Designing an antibody against the RelE toxin

The target is RelE, an addiction module toxin from Eggerthellaceae. Its sequence, which may be one domain of the protein, is: MYYYVLSDESGTRSFLDDWLNDPRSKEKARRLIATVVKITTNGLKWATETKRVRRISPDLYEIKNFSGAARVMAHIRVTEAIVMLRPFQGHSGTGSIPTATIASAVRQQRLVVELLEEDD

The binder is an antibody Fv that starts as: VH: EVQLVQSGAEVKKPGASVKVSCKASGYTFTHRNIHWVRQAPGQGLEWIGGIYPRSGHAYYRRKFQGRVTMTADTSTSTVYMELSSLRSEDTAVYYCARDRGRFFFYGRAFYYWGQGTLVTVSS VL: DVQVTQSPSSLSASVGDRVTITCRSSQSFDELYLLFSLSWYLHKPGKAPQLLIYDVSNRASGVPDRFSGSGSGTDFTLTISSLQPEDFATYYCLQSYSDLYTFGQGTKVEIK

Predicted complex (target, then binder):
Amino acid sequence: MYYYVLSDESGTRSFLDDWLNDPRSKEKARRLIATVVKITTNGLKWATETKRVRRISPDLYEIKNFSGAARVMAHIRVTEAIVMLRPFQGHSGTGSIPTATIASAVRQQRLVVELLEEDD
Amino acid sequence: EVQLVQSGAEVKKPGASVKVSCKASGYTFTHRNIHWVRQAPGQGLEWIGGIYPRSGHAYYRRKFQGRVTMTADTSTSTVYMELSSLRSEDTAVYYCARDRGRFFFYGRAFYYWGQGTLVTVSS
Amino acid sequence: DVQVTQSPSSLSASVGDRVTITCRSSQSFDELYLLFSLSWYLHKPGKAPQLLIYDVSNRASGVPDRFSGSGSGTDFTLTISSLQPEDFATYYCLQSYSDLYTFGQGTKVEIK
């Protein structure tokens, strides 16, 4: 299972570039990548049972419990890929995801599906 | 089948501009970045810049900043590279190439290449 | 800006020889392999460059098994396990990250 990050509207950068180039967020990026690698190794069942992921809708997941309140929307399809879509901030003690965050992630997910179908 | 077809050879004088086209087919034009690479006689490959056709966002090697402009026409699935203030050292074969990246539009290999366009700059 | 240095600049070898070409980056991107790419190209006069290896170690479609890539950190290697007559060419590595793309200077491989 491969893992990827979707580029921003510039076509050349993603939120991971921003996190890795800022000392205040570099460790958060490292923890996210480590969590994603564990998901690819241990599988989606393990990730759900250990609360690293939560399913939001078909193939759409939240990746969590990797750093503070930071959470990441991802497209995950077993036997294909994990594609990190966008970060968002959670609130202490709440599991809710802002409606705008979900709507943006769904739009990104549609592009990801098209890109994966074109991949050689 | 992915194909990149470039415009024909050009002969220019120093100080002029040249505009080379690259017509893409066989994929969704707005999904992938197109890059430009050149090779001067006796020299290595040199990356010039790239463009993301969906946004029209272009990015250039610092050396070419201010002399190069890349544009995309989504109605014809064509990318253009214009190089201005031409010098004799700009004599080269110019290639367009599509980024083969896995739905990231940066950090990917160039799997598909145009046939090349010879630009000759002579007094 | 990132500097990318290939070695050697040229070499001569016989058919059947093992050939090793190295590419060294001035900056390490170990933790960034999703965002970092290093690829290898073969280029012959009068033809477009041909992708051999992408993302450090993956052979492109149709590329023979004798080509392999490896490396991490700042040091990357293209190996040709048994040089063939058609492998006479100039080889380039390409390092890419974000909007920064840098070719190595090239390695000319001459067949004796």

The site includes RelE's N-terminal strand (Y2 to V5), the following loop, helical residues such as D17, L20 and R30, and a leucine-rich, acidic C-terminal stretch (L111 to D120). Numbering runs sequentially along each chain. All structures and outcomes here come from computation, not from experiment.

Design 1. Would the heavy-chain Y106M variant be expected to bind RelE less well than the starting antibody? Result: No, it is predicted to bind about as well. This CDR-H3 tyrosine has no steady partner, whereas methionine rests against RelE Y2 and Y4. The added contact brings no clear benefit, so the starting antibody remains the working design.

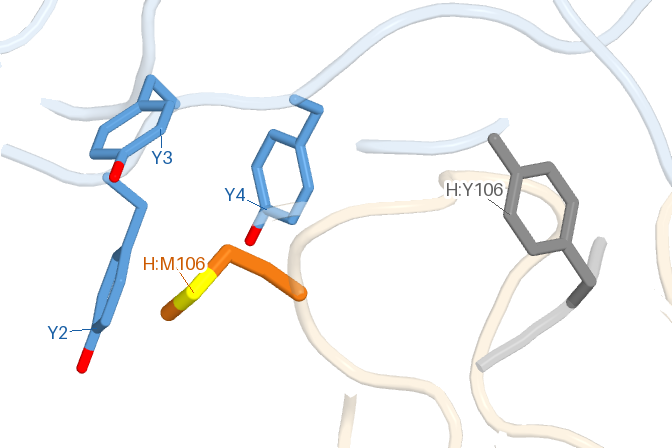
Heavy-chain Y106M near RelE Y2, Y3 and Y4, with the old binder overlaid on the new pose (old side chain gray, new orange, target blue). The close-ups each come from a single predicted structure, whose polar contacts are dashed; the discussion ignores those that don't recur across predictions.

Design 2. Say we engineer in heavy-chain H31R and F105I with light-chain L34N and S98H. Gain, loss, or no real change in predicted binding? Result: Loss. Heavy-chain R31 forms a salt bridge with RelE E114 but gives up histidine's hold on E118, and I105 only grazes RelE V5. Light-chain N34 largely loses leucine's packing against RelE Y3, while H98 trades a hydrogen bond to RelE T12 for one to N21. Heavy-chain bonds to the RelE backbone at E9 and G11 also disappear. The swaps are dropped.

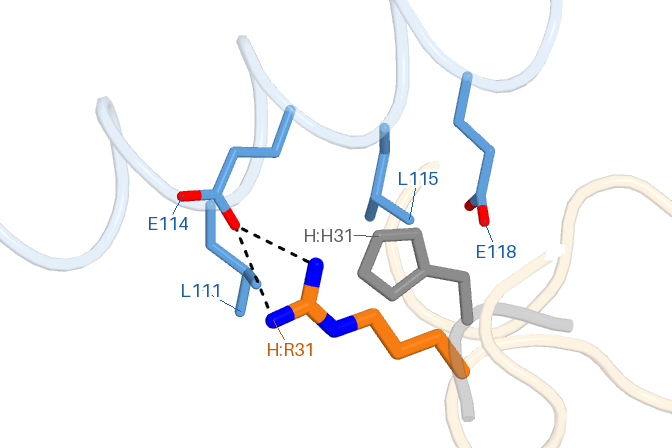
Heavy-chain H31R beside RelE L111, E114, L115 and E118.

Design 3. Is the variant with heavy-chain Y52R and F103Y plus light-chain Y97V and D99E predicted to be the better binder? Result: No, predicted far worse. Beforehand, heavy-chain Y52 lies along RelE E9 to G11, and F103 sits against RelE Y4, L115 and L116. Light-chain Y97 hydrogen-bonds to RelE N21, and D99 touches RelE T12. The variant cannot be placed reliably, so the cause stays unclear, and it is discarded.

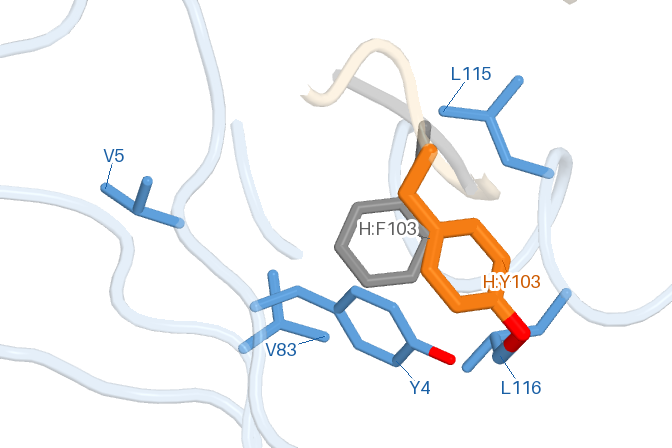
Heavy-chain F103Y with RelE Y4, V5, V83, L115 and L116.

Design 4. Do heavy-chain F103R and F104V sacrifice predicted binding strength? Result: Yes, strength is sacrificed. In CDR-H3, R103 reaches RelE Y2 and Y4 but leaves L115 and L116. The smaller V104 keeps RelE Y4 and loses V5 and L6. This hydrophobic surface is probably better covered by the phenylalanines, which stay.

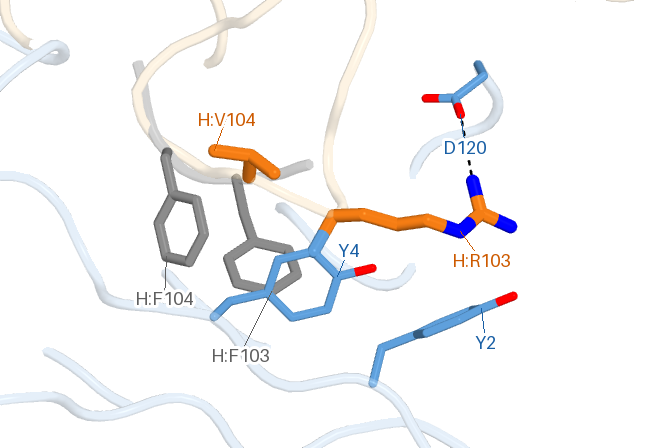
Heavy-chain F103R and F104V near RelE Y2, Y4 and D120, with the old binder overlaid on the new pose.

Design 5. Do heavy-chain T28N, A58G and F105L with light-chain D99S strengthen or weaken the modelled complex? Result: They strengthen it. Heavy-chain L105 settles against RelE Y3 and V5, where phenylalanine had no steady contact. Heavy-chain N28 loses a hydrogen bond to RelE E118, and G58 has no regular partner. Light-chain position 99 shifts from RelE T12 to R13, and its neighbor S98 gains a hydrogen bond to RelE D17. This comparison cannot divide the credit, and all four swaps enter the working design.

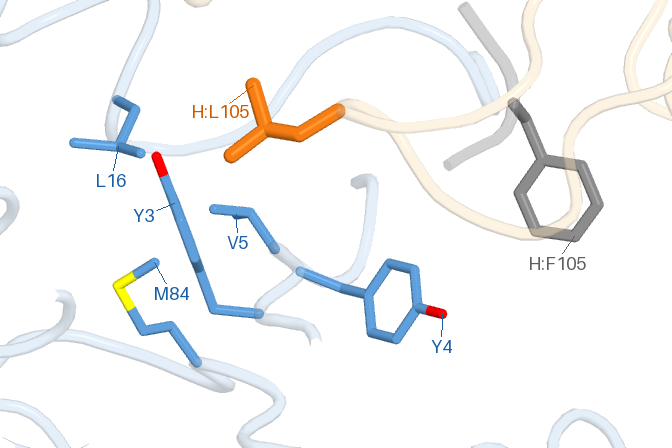
Heavy-chain F105L near RelE Y3, V5 and L16, with the old binder overlaid on the new pose.

Design 6. Would the heavy-chain Y106R variant be expected to bind less well than the working design? Result: No, it is predicted to bind better. The tyrosine now lies against RelE Y4, and so does arginine, so these contacts do not explain the gain. Since methionine made little difference in the starting antibody, arginine's charge or hydrogen-bonding ability may matter. The swap is kept.

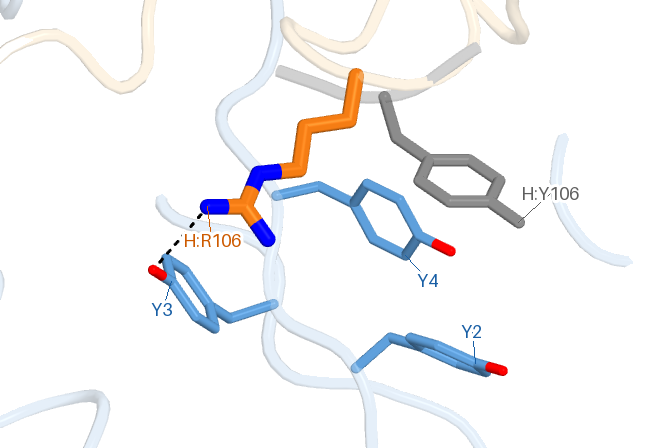
Heavy-chain Y106R beside RelE Y2, Y3 and Y4.

Design 7. Say we engineer in heavy-chain L105F, restoring the original residue. Gain, loss, or no real change in predicted binding? Result: Loss. Phenylalanine keeps leucine's contacts with RelE V5 and L16 and adds D17. However, light-chain L35 loses RelE L16, and heavy-chain N33 and R54 lose their packing against RelE G11 and L111, respectively. The bulkier ring may nudge other loops out of place. Leucine stays.

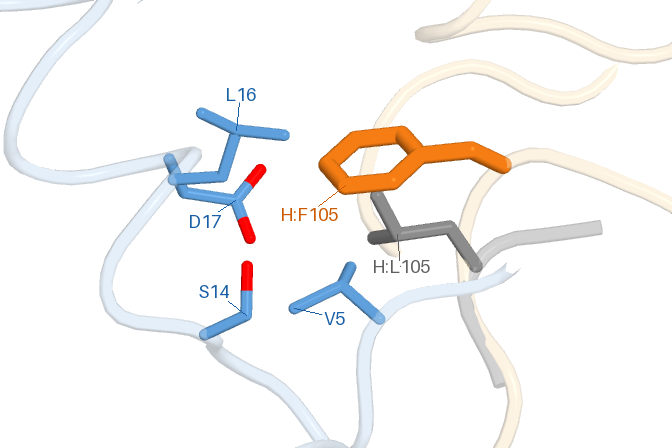
Heavy-chain L105F among RelE V5, S14, L16 and D17.

Design 8. Is the variant with heavy-chain Y52R, F104A, L105P and R108G predicted to be the better binder? Result: No, predicted far worse. In the working design, F104 contacts RelE Y4, V83, L115 and L116, and L105 meets RelE V5 and L16. Y52 lines the RelE loop, where R108 just brushes T12. No trustworthy pose emerges for the variant. Alanine removes a large hydrophobic surface and proline may distort CDR-H3, but neither effect is isolated. Nothing is kept.

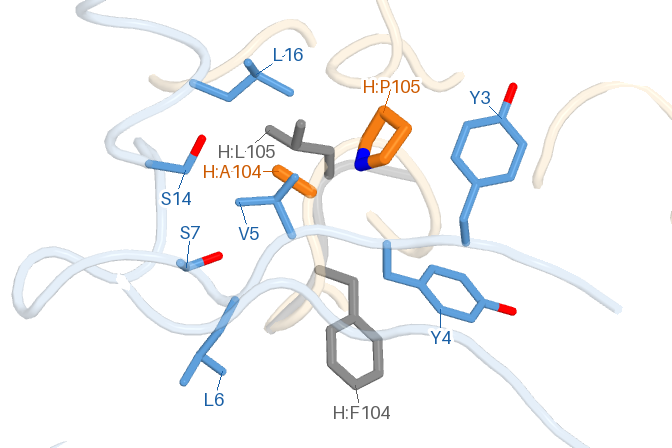
Heavy-chain F104A and L105P with RelE Y3 to S7, S14 and L16.

Design 9. Do heavy-chain R54L, R100Y and R108W with light-chain S99L sacrifice predicted binding strength? Result: Yes, a great deal. Before the swaps, heavy-chain R54 touches RelE L111 and R100 touches RelE D120, while heavy-chain R108 and light-chain S99 skim the loop around RelE T12. The variant's placement is too uncertain to show new contacts. Removing three positive charges may suit this partly acidic site poorly. The working design stands.

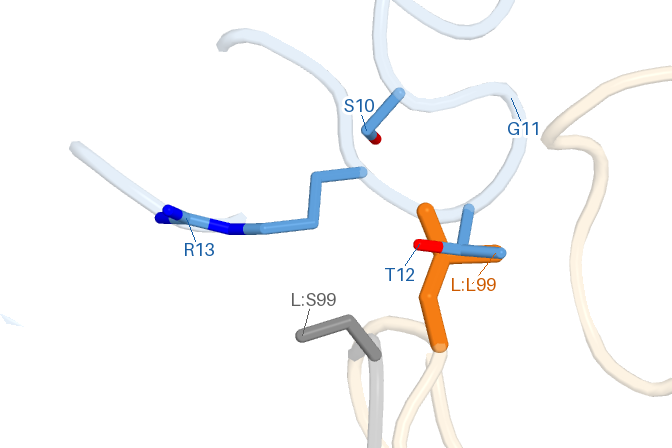
Light-chain S99L near RelE S10 to R13, with the variant overlaid on the earlier pose.

Design 10. Do heavy-chain N33H and H57T strengthen or weaken the modelled complex? Result: They strengthen it. In CDR-H1, H33 hydrogen-bonds to the RelE backbone at G11 instead of S10. In CDR-H2, the smaller T57 keeps RelE S10 but releases E9. Heavy-chain Y52 and S55 also leave E9, with S55 now bonding to the S10 backbone, and heavy-chain R102 gains contact with RelE E118. The pair seems to reseat the antibody on the loop, and both swaps are kept.

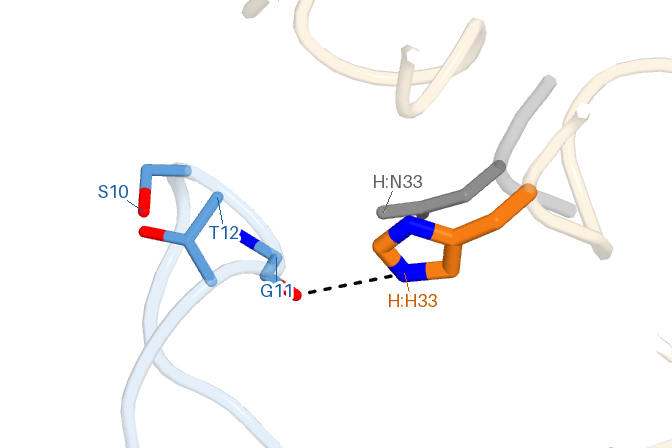
Heavy-chain N33H beside RelE S10, G11 and T12.

Design 11. Would the variant with heavy-chain H31Y, R32N, Y52T and R106W be expected to bind less well than the working design? Result: Yes, far less well in the prediction. H31 had hydrogen-bonded to RelE E114 and E118, and R32 had formed a salt bridge with E118, which neutral asparagine cannot do. Y52 had covered RelE G11, and R106 had bonded to the backbone of RelE Y3. Without a dependable pose, the loss cannot be traced further. All four swaps are dropped.

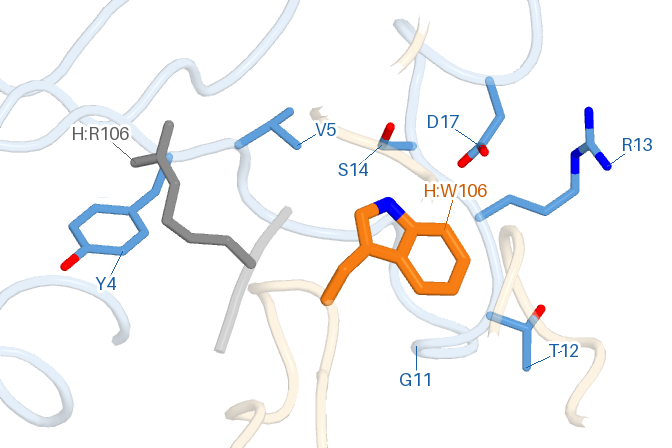
Heavy-chain R106W near RelE Y4, V5, T12 and D17, with the variant overlaid on the earlier pose.

Design 12. Say we engineer in heavy-chain Y59L and F103I. Gain, loss, or no real change in predicted binding? Result: Loss. L59 still meets RelE T12. But where F103 spans RelE Y4, V83, V112, L115 and L116, isoleucine reaches only L115. Neighboring R102 loses its bonds to the RelE backbone at L115 and E118, although heavy-chain R98 gains one at D120. An underfilled hydrophobic patch is a plausible cause, though Y59L may contribute. Neither swap is kept.

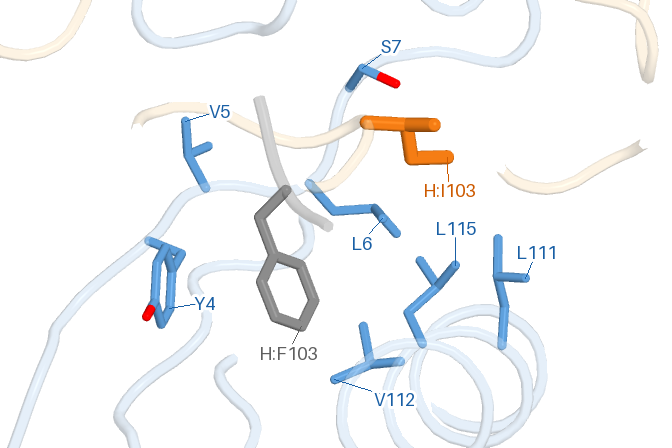
Heavy-chain F103I among RelE Y4, V5, V112 and L115.

Design 13. Is the variant with heavy-chain R32L, Y52F, G101L and F103Y predicted to be the better binder? Result: No, predicted far worse. L32 loses arginine's hold on RelE E118 and D119, and heavy-chain R100 loses its salt bridge to RelE D120. Y103 leaves the hydrophobic patch and only grazes RelE V5, perhaps because its hydroxyl is hard to bury. F52 still lies on the RelE loop, and L101 finds no steady partner. The set is discarded.

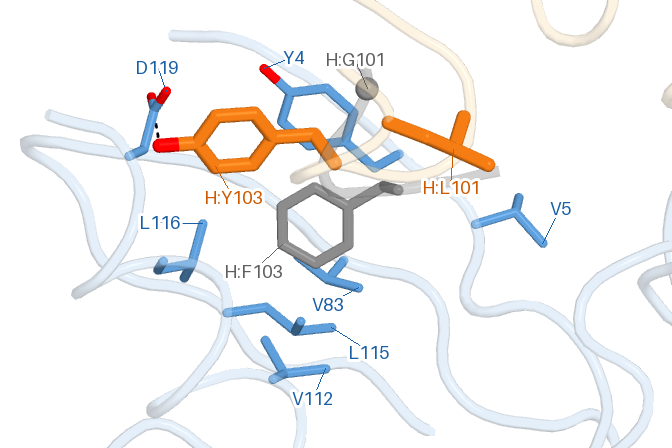
Heavy-chain F103Y and G101L with RelE Y4, V5, V83, L115 and L116.

Design 14. Does heavy-chain Y59F sacrifice predicted binding strength? Result: Yes, it does. Either ring rests on RelE T12, so the local contact does not explain the loss. Elsewhere, heavy-chain F103 gains RelE L6, but R32, H33 and R54 lose interactions with RelE D119, G11 and L111, respectively. The hydroxyl may help position the antibody indirectly. Tyrosine stays.

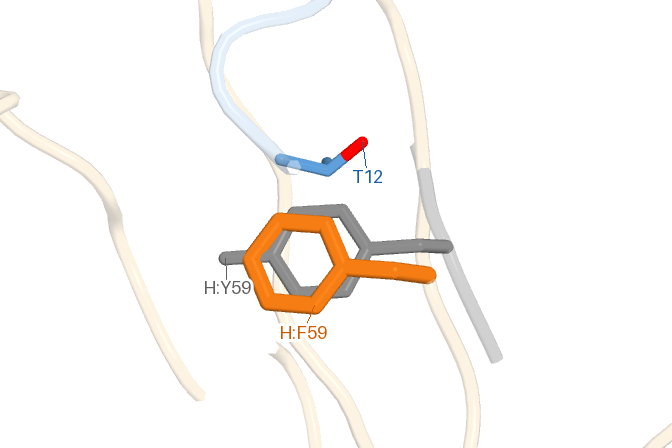
Heavy-chain Y59F beside RelE T12.

Design 15. Does light-chain E31A strengthen or weaken the modelled complex? Result: It weakens it. This CDR-L1 glutamate forms salt bridges with RelE K26 and R30, whereas short, uncharged alanine makes no lasting contact. Lost charge pairing is the likely reason, and glutamate stays.

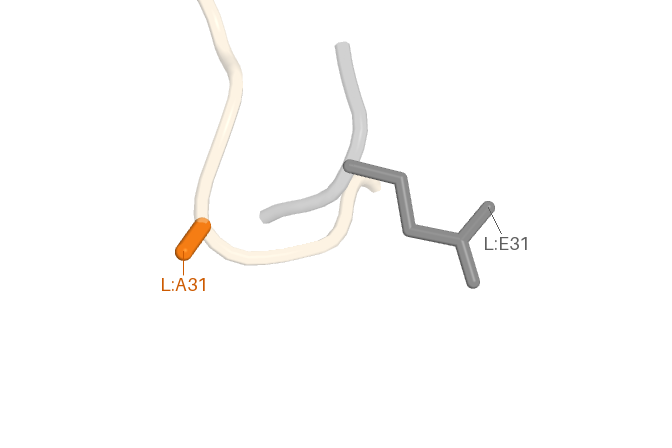
Light-chain E31A, with the old binder overlaid on the new pose and no RelE residue close enough to draw.

The best overall is design 10, predicted to bind far better than the starting antibody. It carries heavy-chain T28N, N33H, H57T, A58G, F105L and Y106R, plus light-chain D99S. Its sequence is: VH: EVQLVQSGAEVKKPGASVKVSCKASGYNFTHRHIHWVRQAPGQGLEWIGGIYPRSGTGYYRRKFQGRVTMTADTSTSTVYMELSSLRSEDTAVYYCARDRGRFFLRGRAFYYWGQGTLVTVSS VL: DVQVTQSPSSLSASVGDRVTITCRSSQSFDELYLLFSLSWYLHKPGKAPQLLIYDVSNRASGVPDRFSGSGSGTDFTLTISSLQPEDFATYYCLQSYSSLYTFGQGTKVEIK

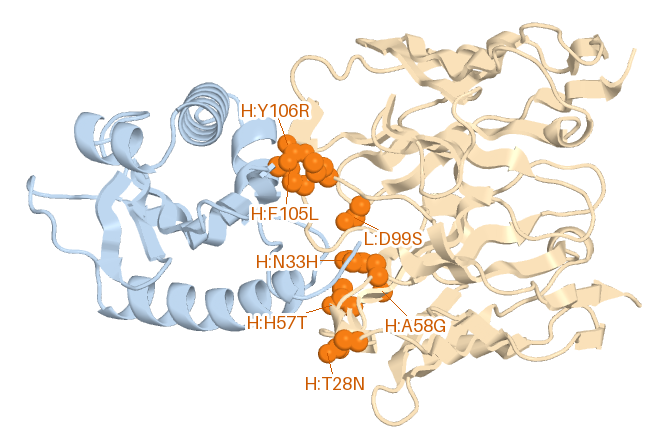
The final complex, with RelE pale blue, the antibody pale orange and side chains that differ from the start as orange spheres.

What does RelE want from a binder? The predictions favor a heavy-chain CDR-H3 with a hydrophobic center. F103 bridges RelE's first strand and C-terminal helix, while F104 pairs backbone to backbone with RelE V5. Single swaps support leucine over phenylalanine at heavy-chain 105 and arginine over tyrosine at 106.

Around that center, they favor matched charges: heavy-chain R32, R100 and R102, helped by hydrogen bonds from H31, face RelE's acidic end, and light-chain E31 faces RelE K26 and R30. The RelE loop from S10 to T12 suits heavy-chain H33 and T57 together, alongside tyrosines at 52 and 59. Light-chain L32, L34 and L35 add packing around RelE Y3 and L20.

The predictions argue against removing the light-chain E31 charge or the heavy-chain Y59 hydroxyl. Replacing heavy-chain R32, Y52, F103 or F104 also looks risky: every design that does so fares worse, though none changes these residues alone.